# Swap by swap: a minibinder against a maleylpyruvate isomerase domain protein

The target is a mycothiol-dependent maleylpyruvate isomerase metal-binding domain-containing protein, or possibly one domain of it.

Target sequence: MTTTGFTDPRPLYTRATEQAAALIKTVRPEQLAAPTPCTEFDVRGLLSHVVGGTRRIAVVGEGGDGLAVEPVAEGVADDGWAAAYDEVRVRALKAWASDERMTSRVRVPWGEVPGHAALSGYVMEIVTHTWDLAEAVGHPHELDPELAEFALANAQRVLPDSRPRDARTPFDDRREAPEGADAYGRLAAWLGREPLSRA

Starting design, an 80-residue minibinder: SEEIEDLIAYYGVQLLFRPPYDPKKRELLKKMRKISDEFLEALEENDDLSDEELEELEENFEEGMDEVQDALQKLYDEEN

The predicted pose of the binder on its target:
């Protein structure tokens, strides 16, 4: 739905989750202990959050309360992450398909918001975590820059320069993007993330 | 309104990238939800608020959310 006031995030969420699924298929068990740009997580922890967080997203889209669902997947075998993600991704896409869900209020952990706003934030989340994973595993696939441009626009709206990023927020101050940075580099810089060193 | 949604989203975006892992952080998230629910309820019950009354509600919301964020940050720092 491309009505005045928002871009319909559903096609972008579909594409972003397909991109994430493709990348997750490339992860080998020996990579699960590798660090990521999300410093609280190694690859295993990041995958656990991505799978569990997508289950939470599905529950929210189904009309449930996101706060009741932990964003962590437990019990996934080291070679089972791709299947686990496909399962929650299909559920999430089904839960968010209706036009009514885009304009009705949904219960995210931090309150009630229109569904399109919630899903736009979830596009930003999965695009960013897909980049985190790609950094950790060596970028076996090119990531779609259109998804990063949408994520950046969303990040600029919810984390504008007019609001402080002090000790109260979990984001570092935004960084300058390297000269010539692509859309993912600019998104990462806006969110205060640092690419992993490849020296 | 879009401004109210953006204010709520500013505090919520942190949860997307630093999810809670333990009971103490979980309880702080419940407090955050309660602050947000009370703010939205006050807005819905009082659709004739003056600019000054709306600003006071927003300031109370921000103060409550800032307290939760300070507590969350302290717990993250202790894990460091």
């Amino acid at each position: 739905m491309t009505t005045t006031g928002f871009t319909d995030p559903r096609p972008l969420y579909t594409r972003a989750t397909e991109q994430a699924a493709a990348l997750i298929k490339t992860v080998r068990p020996e990579q699960l202990a590798a660090p990521t740009p999300c410093t609280e997580f190694d690859v295993r922890g990041l995958l656990s959050h991505v799978v569990g967080g997508t289950r939470r997203i599905a529950v929210v889209g189904e009309g449930g309360d996101g706060l009741a669902v932990e964003p962590v997947a437990e019990g996934v075998a080291d070679d089972g992450w791709a299947a686990a993600y496909d399962e929650v991704r299909v559920r999430a896409l089904k839960a968010w398909a209706s036009d009514e869900r885009m304009t009705s209020r949904v219960r995210v952990p931090w309150g009630e918001v229109p569904g399109h706003a919630a899903l736009s934030g979830y596009v930003m989340e999965i695009v960013t975590h897909t980049w985190d994973l790609a950094e950790a595993v060596g970028h076996p696939h090119e990531l779609d820059p259109e998804l990063a441009e949408f994520a950046l626009a969303n990040a600029q709206r919810v984390l504008p320069d007019s609001r402080p990023r002090d000790a109260r927020t979990p984001f570092d101050d935004r960084r300058e993007a390297p000269e010539g940075a692509d859309a993912y580099g600019r998104l990462a810089a806006w969110l205060g993330r640092e690419p992993l060193s490849r020296a | 309104s879009e401004e109210i949604e953006d204010l709520i989203a500013y505090y919520g975006v942190q949860l997307l990238f630093r999810p809670p892992y333990d009971p103490k952080k979980r309880e702080l998230l419940k407090k955050m939800r309660k602050i947000s629910d009370e703010f939205l309820e006050a807005l819905e019950e009082n659709d004739d608020l003056s600019d000054e009354e709306l600003e006071e509600l927003e300031e109370n919301f921000e103060e409550g959310m800032d307290e939760v964020q300070d507590a969350l940050q302290k717990l993250y720092d202790e894990e460091n």

All structures and binding changes here are a model's predictions, not experimental observations.

The binder has three helices. Helix 1 sets Leu16 against target Trp110, Tyr122 and Glu125, and Phe17 against target Phe171 and the helix spanning Met124 to His129. The following loop reaches target Glu40 and His49. Helix 2 runs past target Leu67 and the Trp110 loop, while helix 3 offers acidic side chains to target Arg163 and Arg168. Below, residues are the binder's unless marked as the target's.

## 1. Leu15 to Ala

Leu15, in helix 1, rests against target Trp110. What happens to predicted binding with this swap is that it goes down. Ala15 only grazes the tryptophan, so a methyl group is probably too short to cover the ring. The starting design remains the working design.

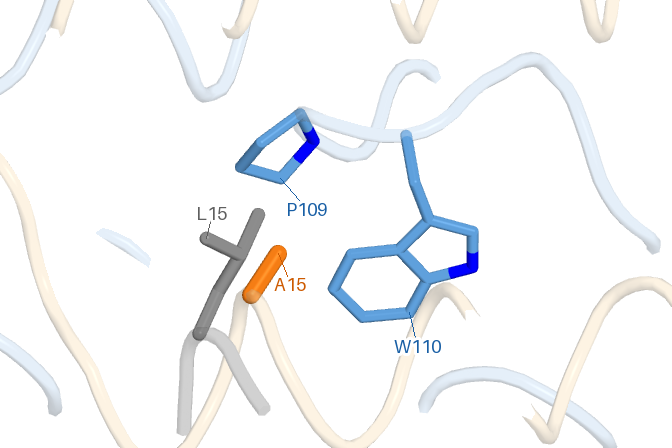
Leu15 to Ala, with the old side chain in gray, the new one in orange, and target Pro109 and Trp110 in blue. Each close-up shows one of several predicted models, with close polar atoms joined by dashes; the text follows the consensus of the predictions, so the two can differ.

## 2. Leu16 to Ala, Phe17 to Leu, Pro20 to Asp, Kale30 to Glu

Besides its side-chain contacts, Leu16 hydrogen-bonds through its backbone to target His49 and His129. Phe17 also meets that His129, while loop residue Pro20 and helix 2's Lys30 are peripheral. This candidate is expected to lose affinity.

Ala16 retains only target Trp110, and Leu17 loses target Met124 and His129. The smaller side chains likely cost more than Asp20's new salt bridge to target Arg56 returns. Nothing is kept.

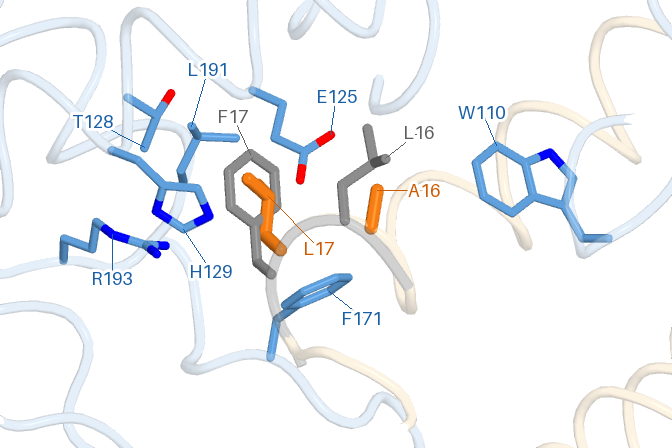
Phe17 to Leu and Leu16 to Ala, near target Trp110, Glu125, His129 and Phe171.

## 3. Ile8 to Val, Gln14 to Arg, Phe17 to Tyr, Glu44 to Lys

In helix 1, Ile8 skims target Trp110, Gln14 lies along target Thr169 to Phe171, and Phe17 meets the target's Met124 helix. Glu44, in helix 2, has no stable partner. The prediction classes this candidate as affinity-reducing.

Tyr17 trades that helix for target Leu191 and Arg193, and Arg14 keeps only target Phe171. The added hydroxyl may fit poorly, though its effect is not isolated. The candidate is dropped.

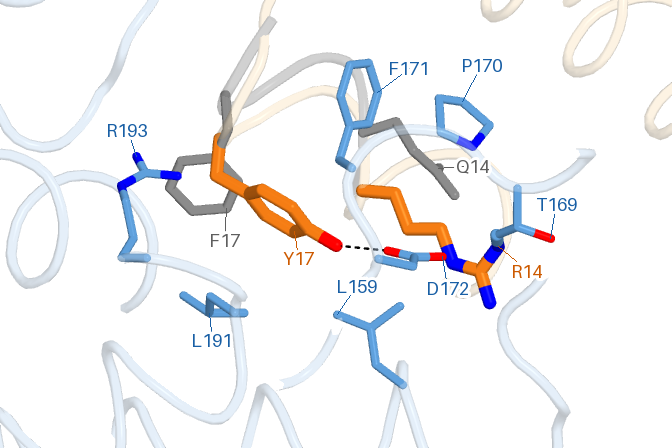
Phe17 to Tyr and Gln14 to Arg, near target Pro170, Phe171, Leu191 and Arg193.

## 4. Tyr10 to Met, Pro19 to Asn, Lys30 to Met

Tyr10, in helix 1, contacts target Leu159 and Arg163 and hydrogen-bonds to the target's Pro164 backbone. Loop residue Pro19 sits against target Phe41, His49 and Pro71, and Lys30 is marginal. Relative to the working design, computed affinity is lowered.

Met10 makes only glancing contacts, and Asn19 leaves target His49 and Pro71 while gaining a backbone hydrogen bond to target Glu40. Losing either ring could explain the result. The working design stands.

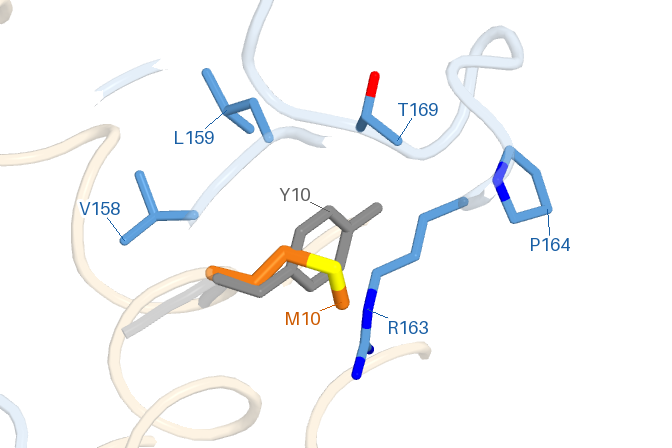
Tyr10 to Met, near target Leu159, Arg163 and Pro164.

## 5. Glu5 to Val, Tyr10 to Gln, Leu16 to Glu, Arg26 to Asn

Glu5 touches target Pro114, Tyr10 bonds to target Pro164, and Leu16 lies against target Tyr122 and Glu125. Arg26, in helix 2, pairs with target Glu70. With these swaps, the modelled binder appears to bind far less tightly.

Glu16 pairs with target Arg56 and loses target Tyr122 and Glu125. The Tyr10 hydrogen bond and Arg26 salt bridge also go. A carboxylate plausibly suits neither the aromatic surface nor the acidic neighbour at position 16. None of this carries forward.

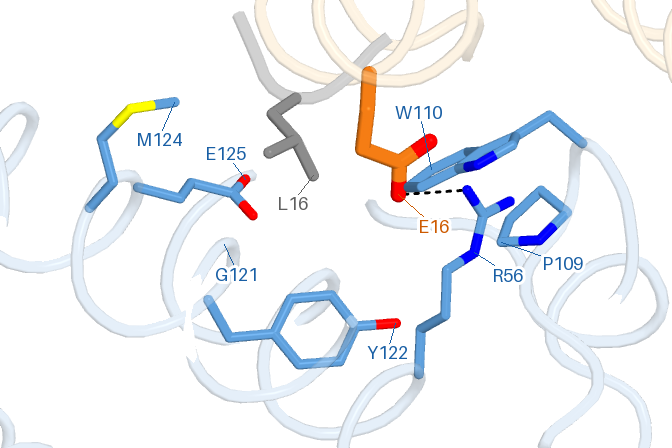
Leu16 to Glu, near target Arg56, Trp110, Tyr122 and Glu125.

## 6. Leu16 to Ile

Leu16, lodged against target Trp110, Tyr122 and Glu125, now changes alone. If isoleucine is introduced, binding is predicted to improve.

Ile16 keeps those neighbours and adds target Gly121, although the backbone hydrogen bonds to the target histidines disappear. Branching nearer the backbone probably fits the space beside the glycine better. Ile16 joins the working design.

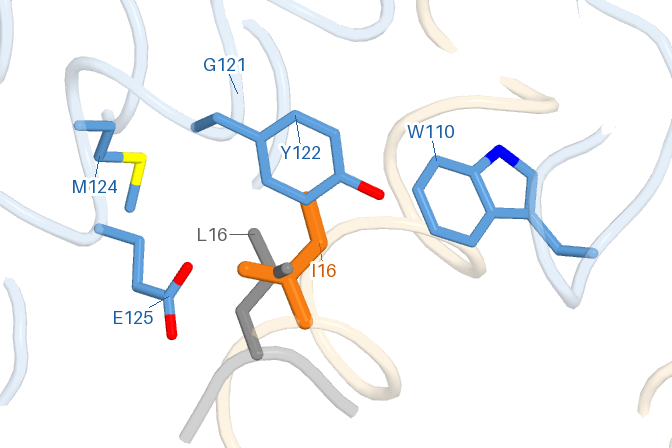
Leu16 to Ile, near target Trp110, Gly121, Tyr122 and Glu125.

## 7. Glu5 to Leu, Ala9 to Met, Arg33 to Ser, Asp37 to Asn

In helix 1, Glu5 now just brushes target Pro114, and Ala9 touches target Val158. In helix 2, Arg33 pairs with target Asp65 but lies near target Arg107, while Asp37 bonds to the backbone of the likewise acidic target Glu112. Predicted binding goes up.

Leu5 settles against target Pro114, and Met9 adds target Trp110 and Ala117. Ser33 gives up the salt bridge, while Asn37 keeps its hydrogen bond without the charge. More nonpolar contact and less repulsion may both contribute. All four swaps are kept.

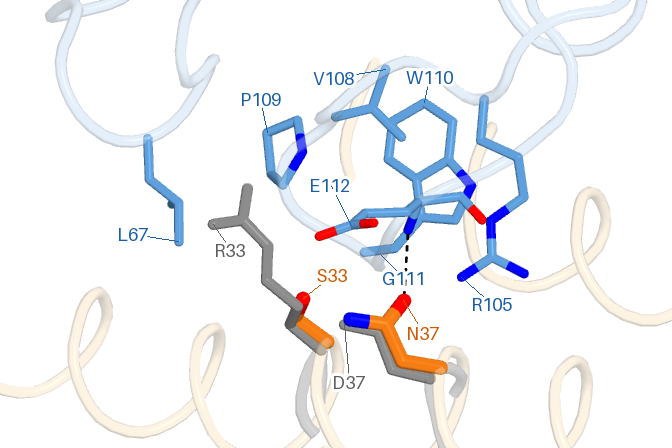
Arg33 to Ser and Asp37 to Asn, near target Leu67 and Val108 through Glu112.

## 8. Phe17 to Met, Leu29 to Tyr, Lys30 to Phe, Glu62 to Asp

Phe17 reaches from the target's Met124 helix to its Phe171. Leu29 and, faintly, Lys30 touch target Leu67, and helix 3's Glu62 pairs with target Arg163. This variant is expected to suffer a large loss of affinity.

The binder shifts position. Met17 loses target His129, Pro170 and Phe171, Tyr29 leaves target Leu67, and Asp62 has no lasting partner. The missing ring at 17 is one plausible cause among several. The candidate is set aside.

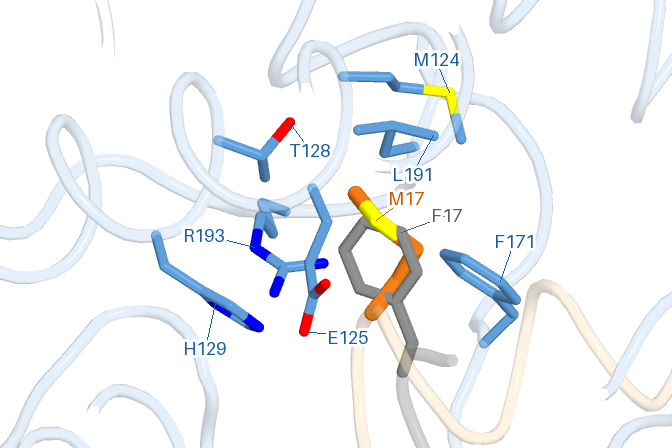
Phe17 to Met, near target Met124, Thr128, His129 and Phe171.

## 9. Gln14 to Ser, Leu15 to Val, Ser36 to Glu, Glu62 to Asn

Gln14 contacts target Thr169 and Pro170, and Leu15 target Pro109 and Trp110. Ser36, in helix 2, hydrogen-bonds to that tryptophan's backbone, and Glu62 pairs with target Arg163. The computed classification is affinity-reducing.

Ser14 loses target Thr169, Val15 loses target Pro109, Glu36 bonds to target Glu112 instead, and Asn62 forms no salt bridge. Several modest losses may add up. The working design is unchanged.

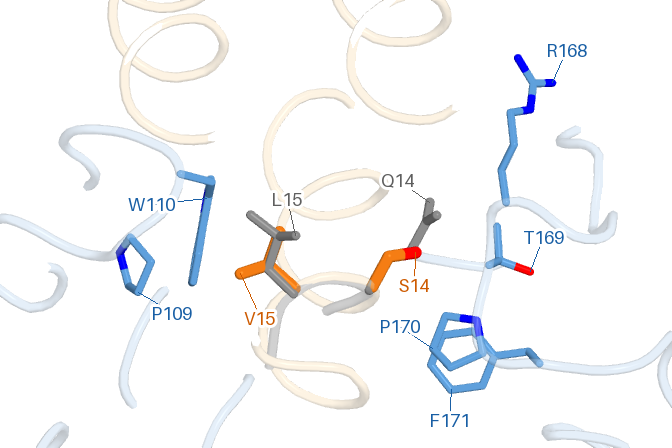
Gln14 to Ser and Leu15 to Val, near target Pro109, Trp110, Thr169 and Pro170.

## 10. Gln69 to Leu

Consider Gln69, in helix 3, which leans on target Arg168. With leucine there, predicted affinity is neither clearly raised nor lowered. Leu69 makes the same contact, suggesting that the amide adds little. Gln69 stays.

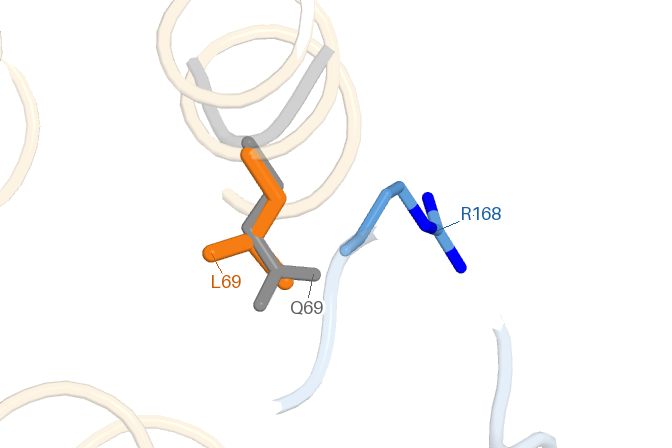
Gln69 to Leu, beside target Arg168.

## 11. Leu7 to Met, Ile16 to Ser, Phe17 to Trp, Pro20 to His

Ile16 and Phe17 cover the surface around target Glu125. Leu7 grazes target Arg163, and Pro20 has no regular partner. With these swaps, the binder appears in the model to hold much less tightly.

Ser16 retains only target Trp110. Trp17 keeps most of the old contacts, but Arg18 loses target Glu40, and Pro19 loses target His49 and Pro71. Serine probably underfills its site, and the larger ring may displace the loop. Nothing is adopted.

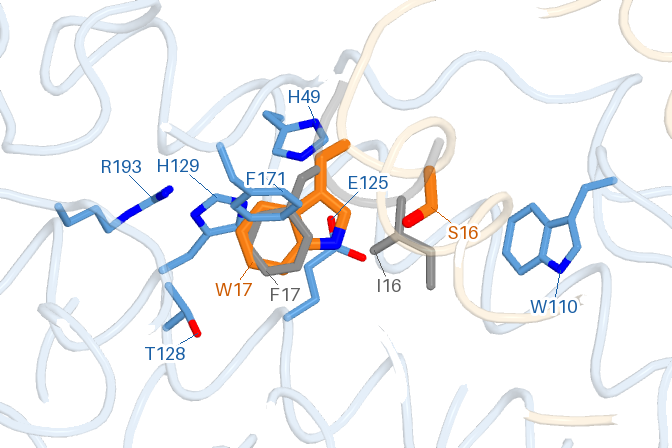
Phe17 to Trp and Ile16 to Ser, near target His49, Trp110, Glu125 and Phe171.

## 12. Leu15 to Val, Pro20 to Glu, Ser33 to Leu, Asp70 to Glu

Leu15 contacts target Pro109 and Trp110, Ser33 skims the same loop, Pro20 is free, and helix 3's Asp70 pairs with target Arg168. If these swaps are introduced, binding is predicted to stay about the same.

Val15 loses target Pro109 and Glu70 loses the salt bridge, while Glu20 pairs with target Arg56 and Leu33 meets target Gly111. Gains and losses may cancel. The swaps are not kept.

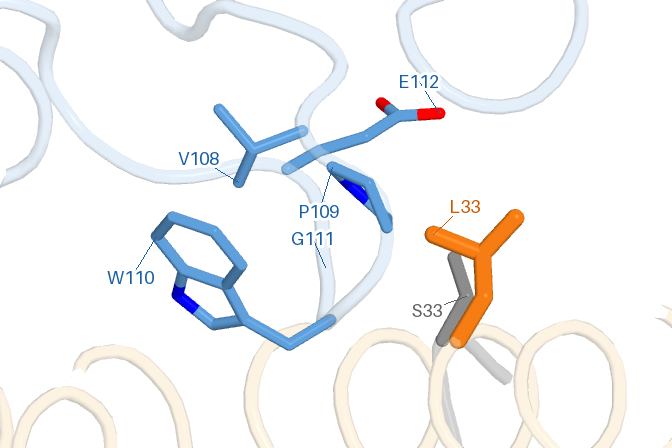
Ser33 to Leu, beside target Val108 through Glu112.

## 13. Leu7 to Phe, Pro19 to Ala, Asn37 to Ala

Leu7 lightly touches target Arg163, Pro19 contacts target His49 and Pro71, and Asn37 bonds to the target's Glu112 backbone. Computed binding goes down sharply.

Phe7 engages that arginine more fully, but Ala19 loses target His49, Ala37 loses contact, and the Arg18 salt bridge breaks. Proline's rigidity may position the loop, although the missing hydrogen bond could matter as much. The candidate is dropped.

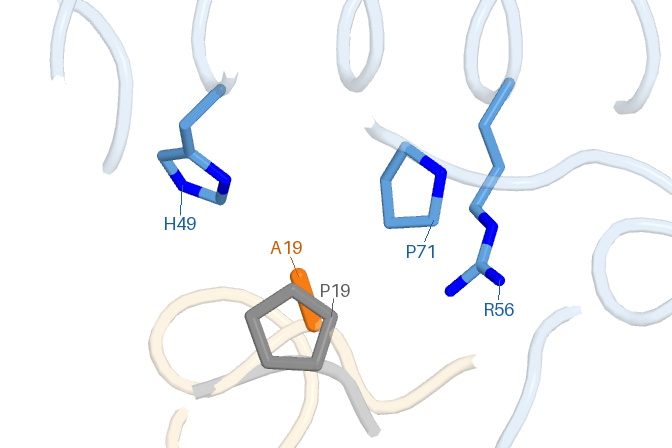
Pro19 to Ala, near target His49, Arg56 and Pro71.

## 14. Val13 to Leu

Val13, in helix 1, sits against target Val158 and Leu159. The leucine variant is expected to lose affinity. Leu13 gains target Met124 but gives up target Leu159. That exchange alone does not explain the loss, though the site may be too tight for a larger side chain. Val13 stays.

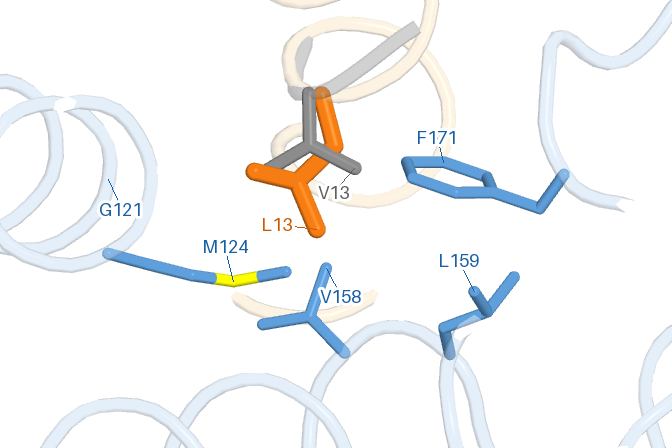
Val13 to Leu, near target Met124, Val158 and Leu159.

## 15. Val13 to Ile, Leu15 to Lys, Gln73 to Leu

Val13 meets target Val158 and Leu159, Leu15 target Pro109 and Trp110, and helix 3's Gln73 target Ala167 and Arg168. This candidate is predicted to be affinity-reducing.

Ile13 reaches target Gly121, Met124 and Phe171 but, like leucine, loses target Leu159. Lys15 loses target Pro109, and Leu73 keeps its neighbours. Bulk at 13 or charge at 15 could be responsible. None is kept.

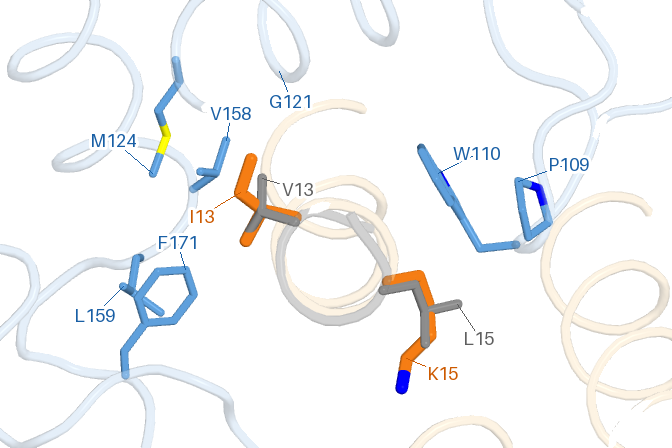
Val13 to Ile and Leu15 to Lys, near target Pro109, Trp110, Met124 and Val158.

## 16. Leu5 to Met

Consider Leu5, early in helix 1, resting on target Pro114. With methionine, modelled affinity is about level with the working design. Met5 also reaches target Ala117, perhaps offset by the cost of ordering a flexible side chain. Leu5 stays.

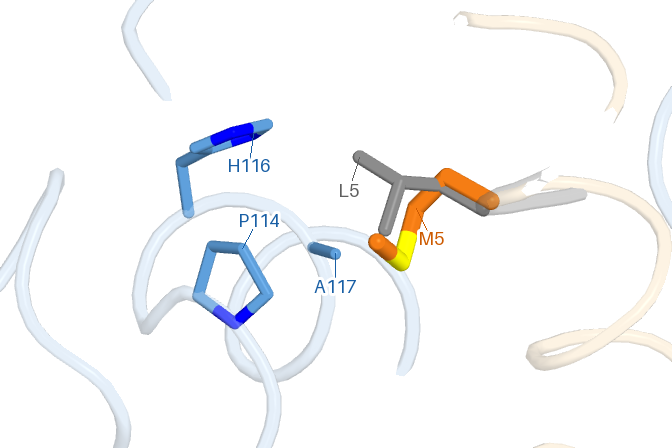
Leu5 to Met, near target Pro114, His116 and Ala117.

## 17. Leu29 to Ala, Met32 to Ala, Ser36 to Thr

In helix 2, Leu29 touches target Leu67, Met32 touches target Trp110, and Ser36 bonds to that tryptophan's backbone. With these swaps, the modelled binder appears to bind more tightly.

Ala29 keeps its contact, while Ala32 nearly loses its own. Thr36 preserves the hydrogen bond and adds target Gly111. Its extra methyl may help, as may alanine's preference for helices, but no swap is isolated. All three are kept.

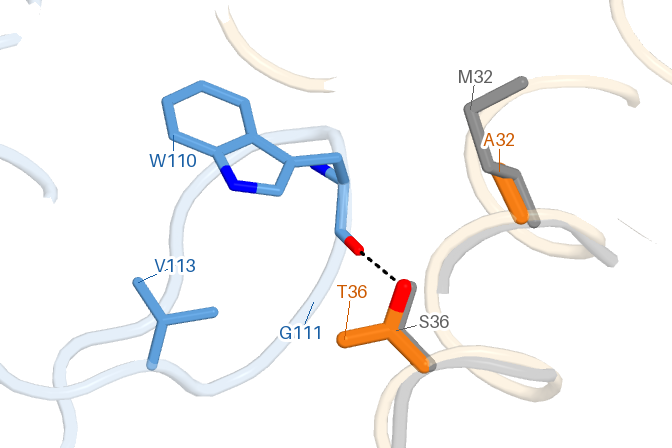
Ser36 to Thr and Met32 to Ala, near target Trp110, Gly111 and Val113.

## The final design

Candidate 17 is the best overall, with predicted binding far better than the start. It carries Leu5, Met9, Ile16, Ala29, Ala32, Ser33, Thr36 and Asn37.

Final sequence: SEEILDLIMYYGVQLIFRPPYDPKKRELAKKASKITNEFLEALEENDDLSDEELEELEENFEEGMDEVQDALQKLYDEEN

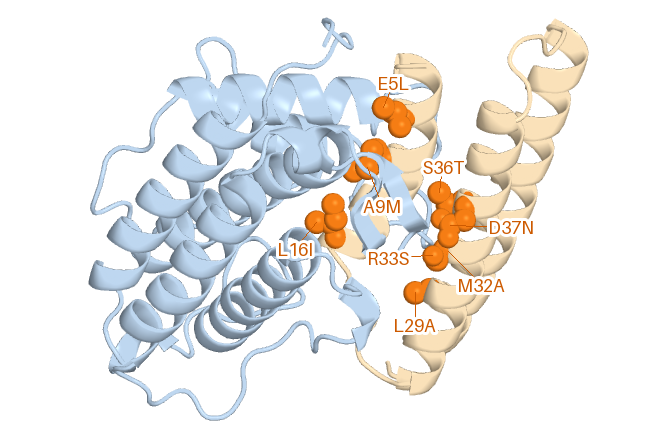
The final complex, with the target pale blue, the binder pale orange, and side chains that differ from the start as orange spheres.

## What this target wants

The predictions favor a closely fitted nonpolar face on helix 1. Single swaps give the clearest evidence: isoleucine at 16 beside target Gly121 and Tyr122, compact valine at 13, and leucine over alanine at 15 against target Trp110. Grouped swaps suggest keeping Tyr10, Gln14, Phe17 and Pro19, and placing larger hydrophobic side chains at 5 and 9.

Along the target's Trp110 loop, the favored designs use neutral hydrogen-bonding residues, Thr36 and Asn37, and tolerate small ones at 29, 32 and 33. They retain salt bridges from Arg18 to target Glu40 and from helix 3 to target Arg163 and Arg168.

The predictions disfavor candidates with small or charged residues at 16, extra bulk at 13, or any tested replacement of Phe17 or Pro19. Added contacts alone do not reliably improve predicted binding.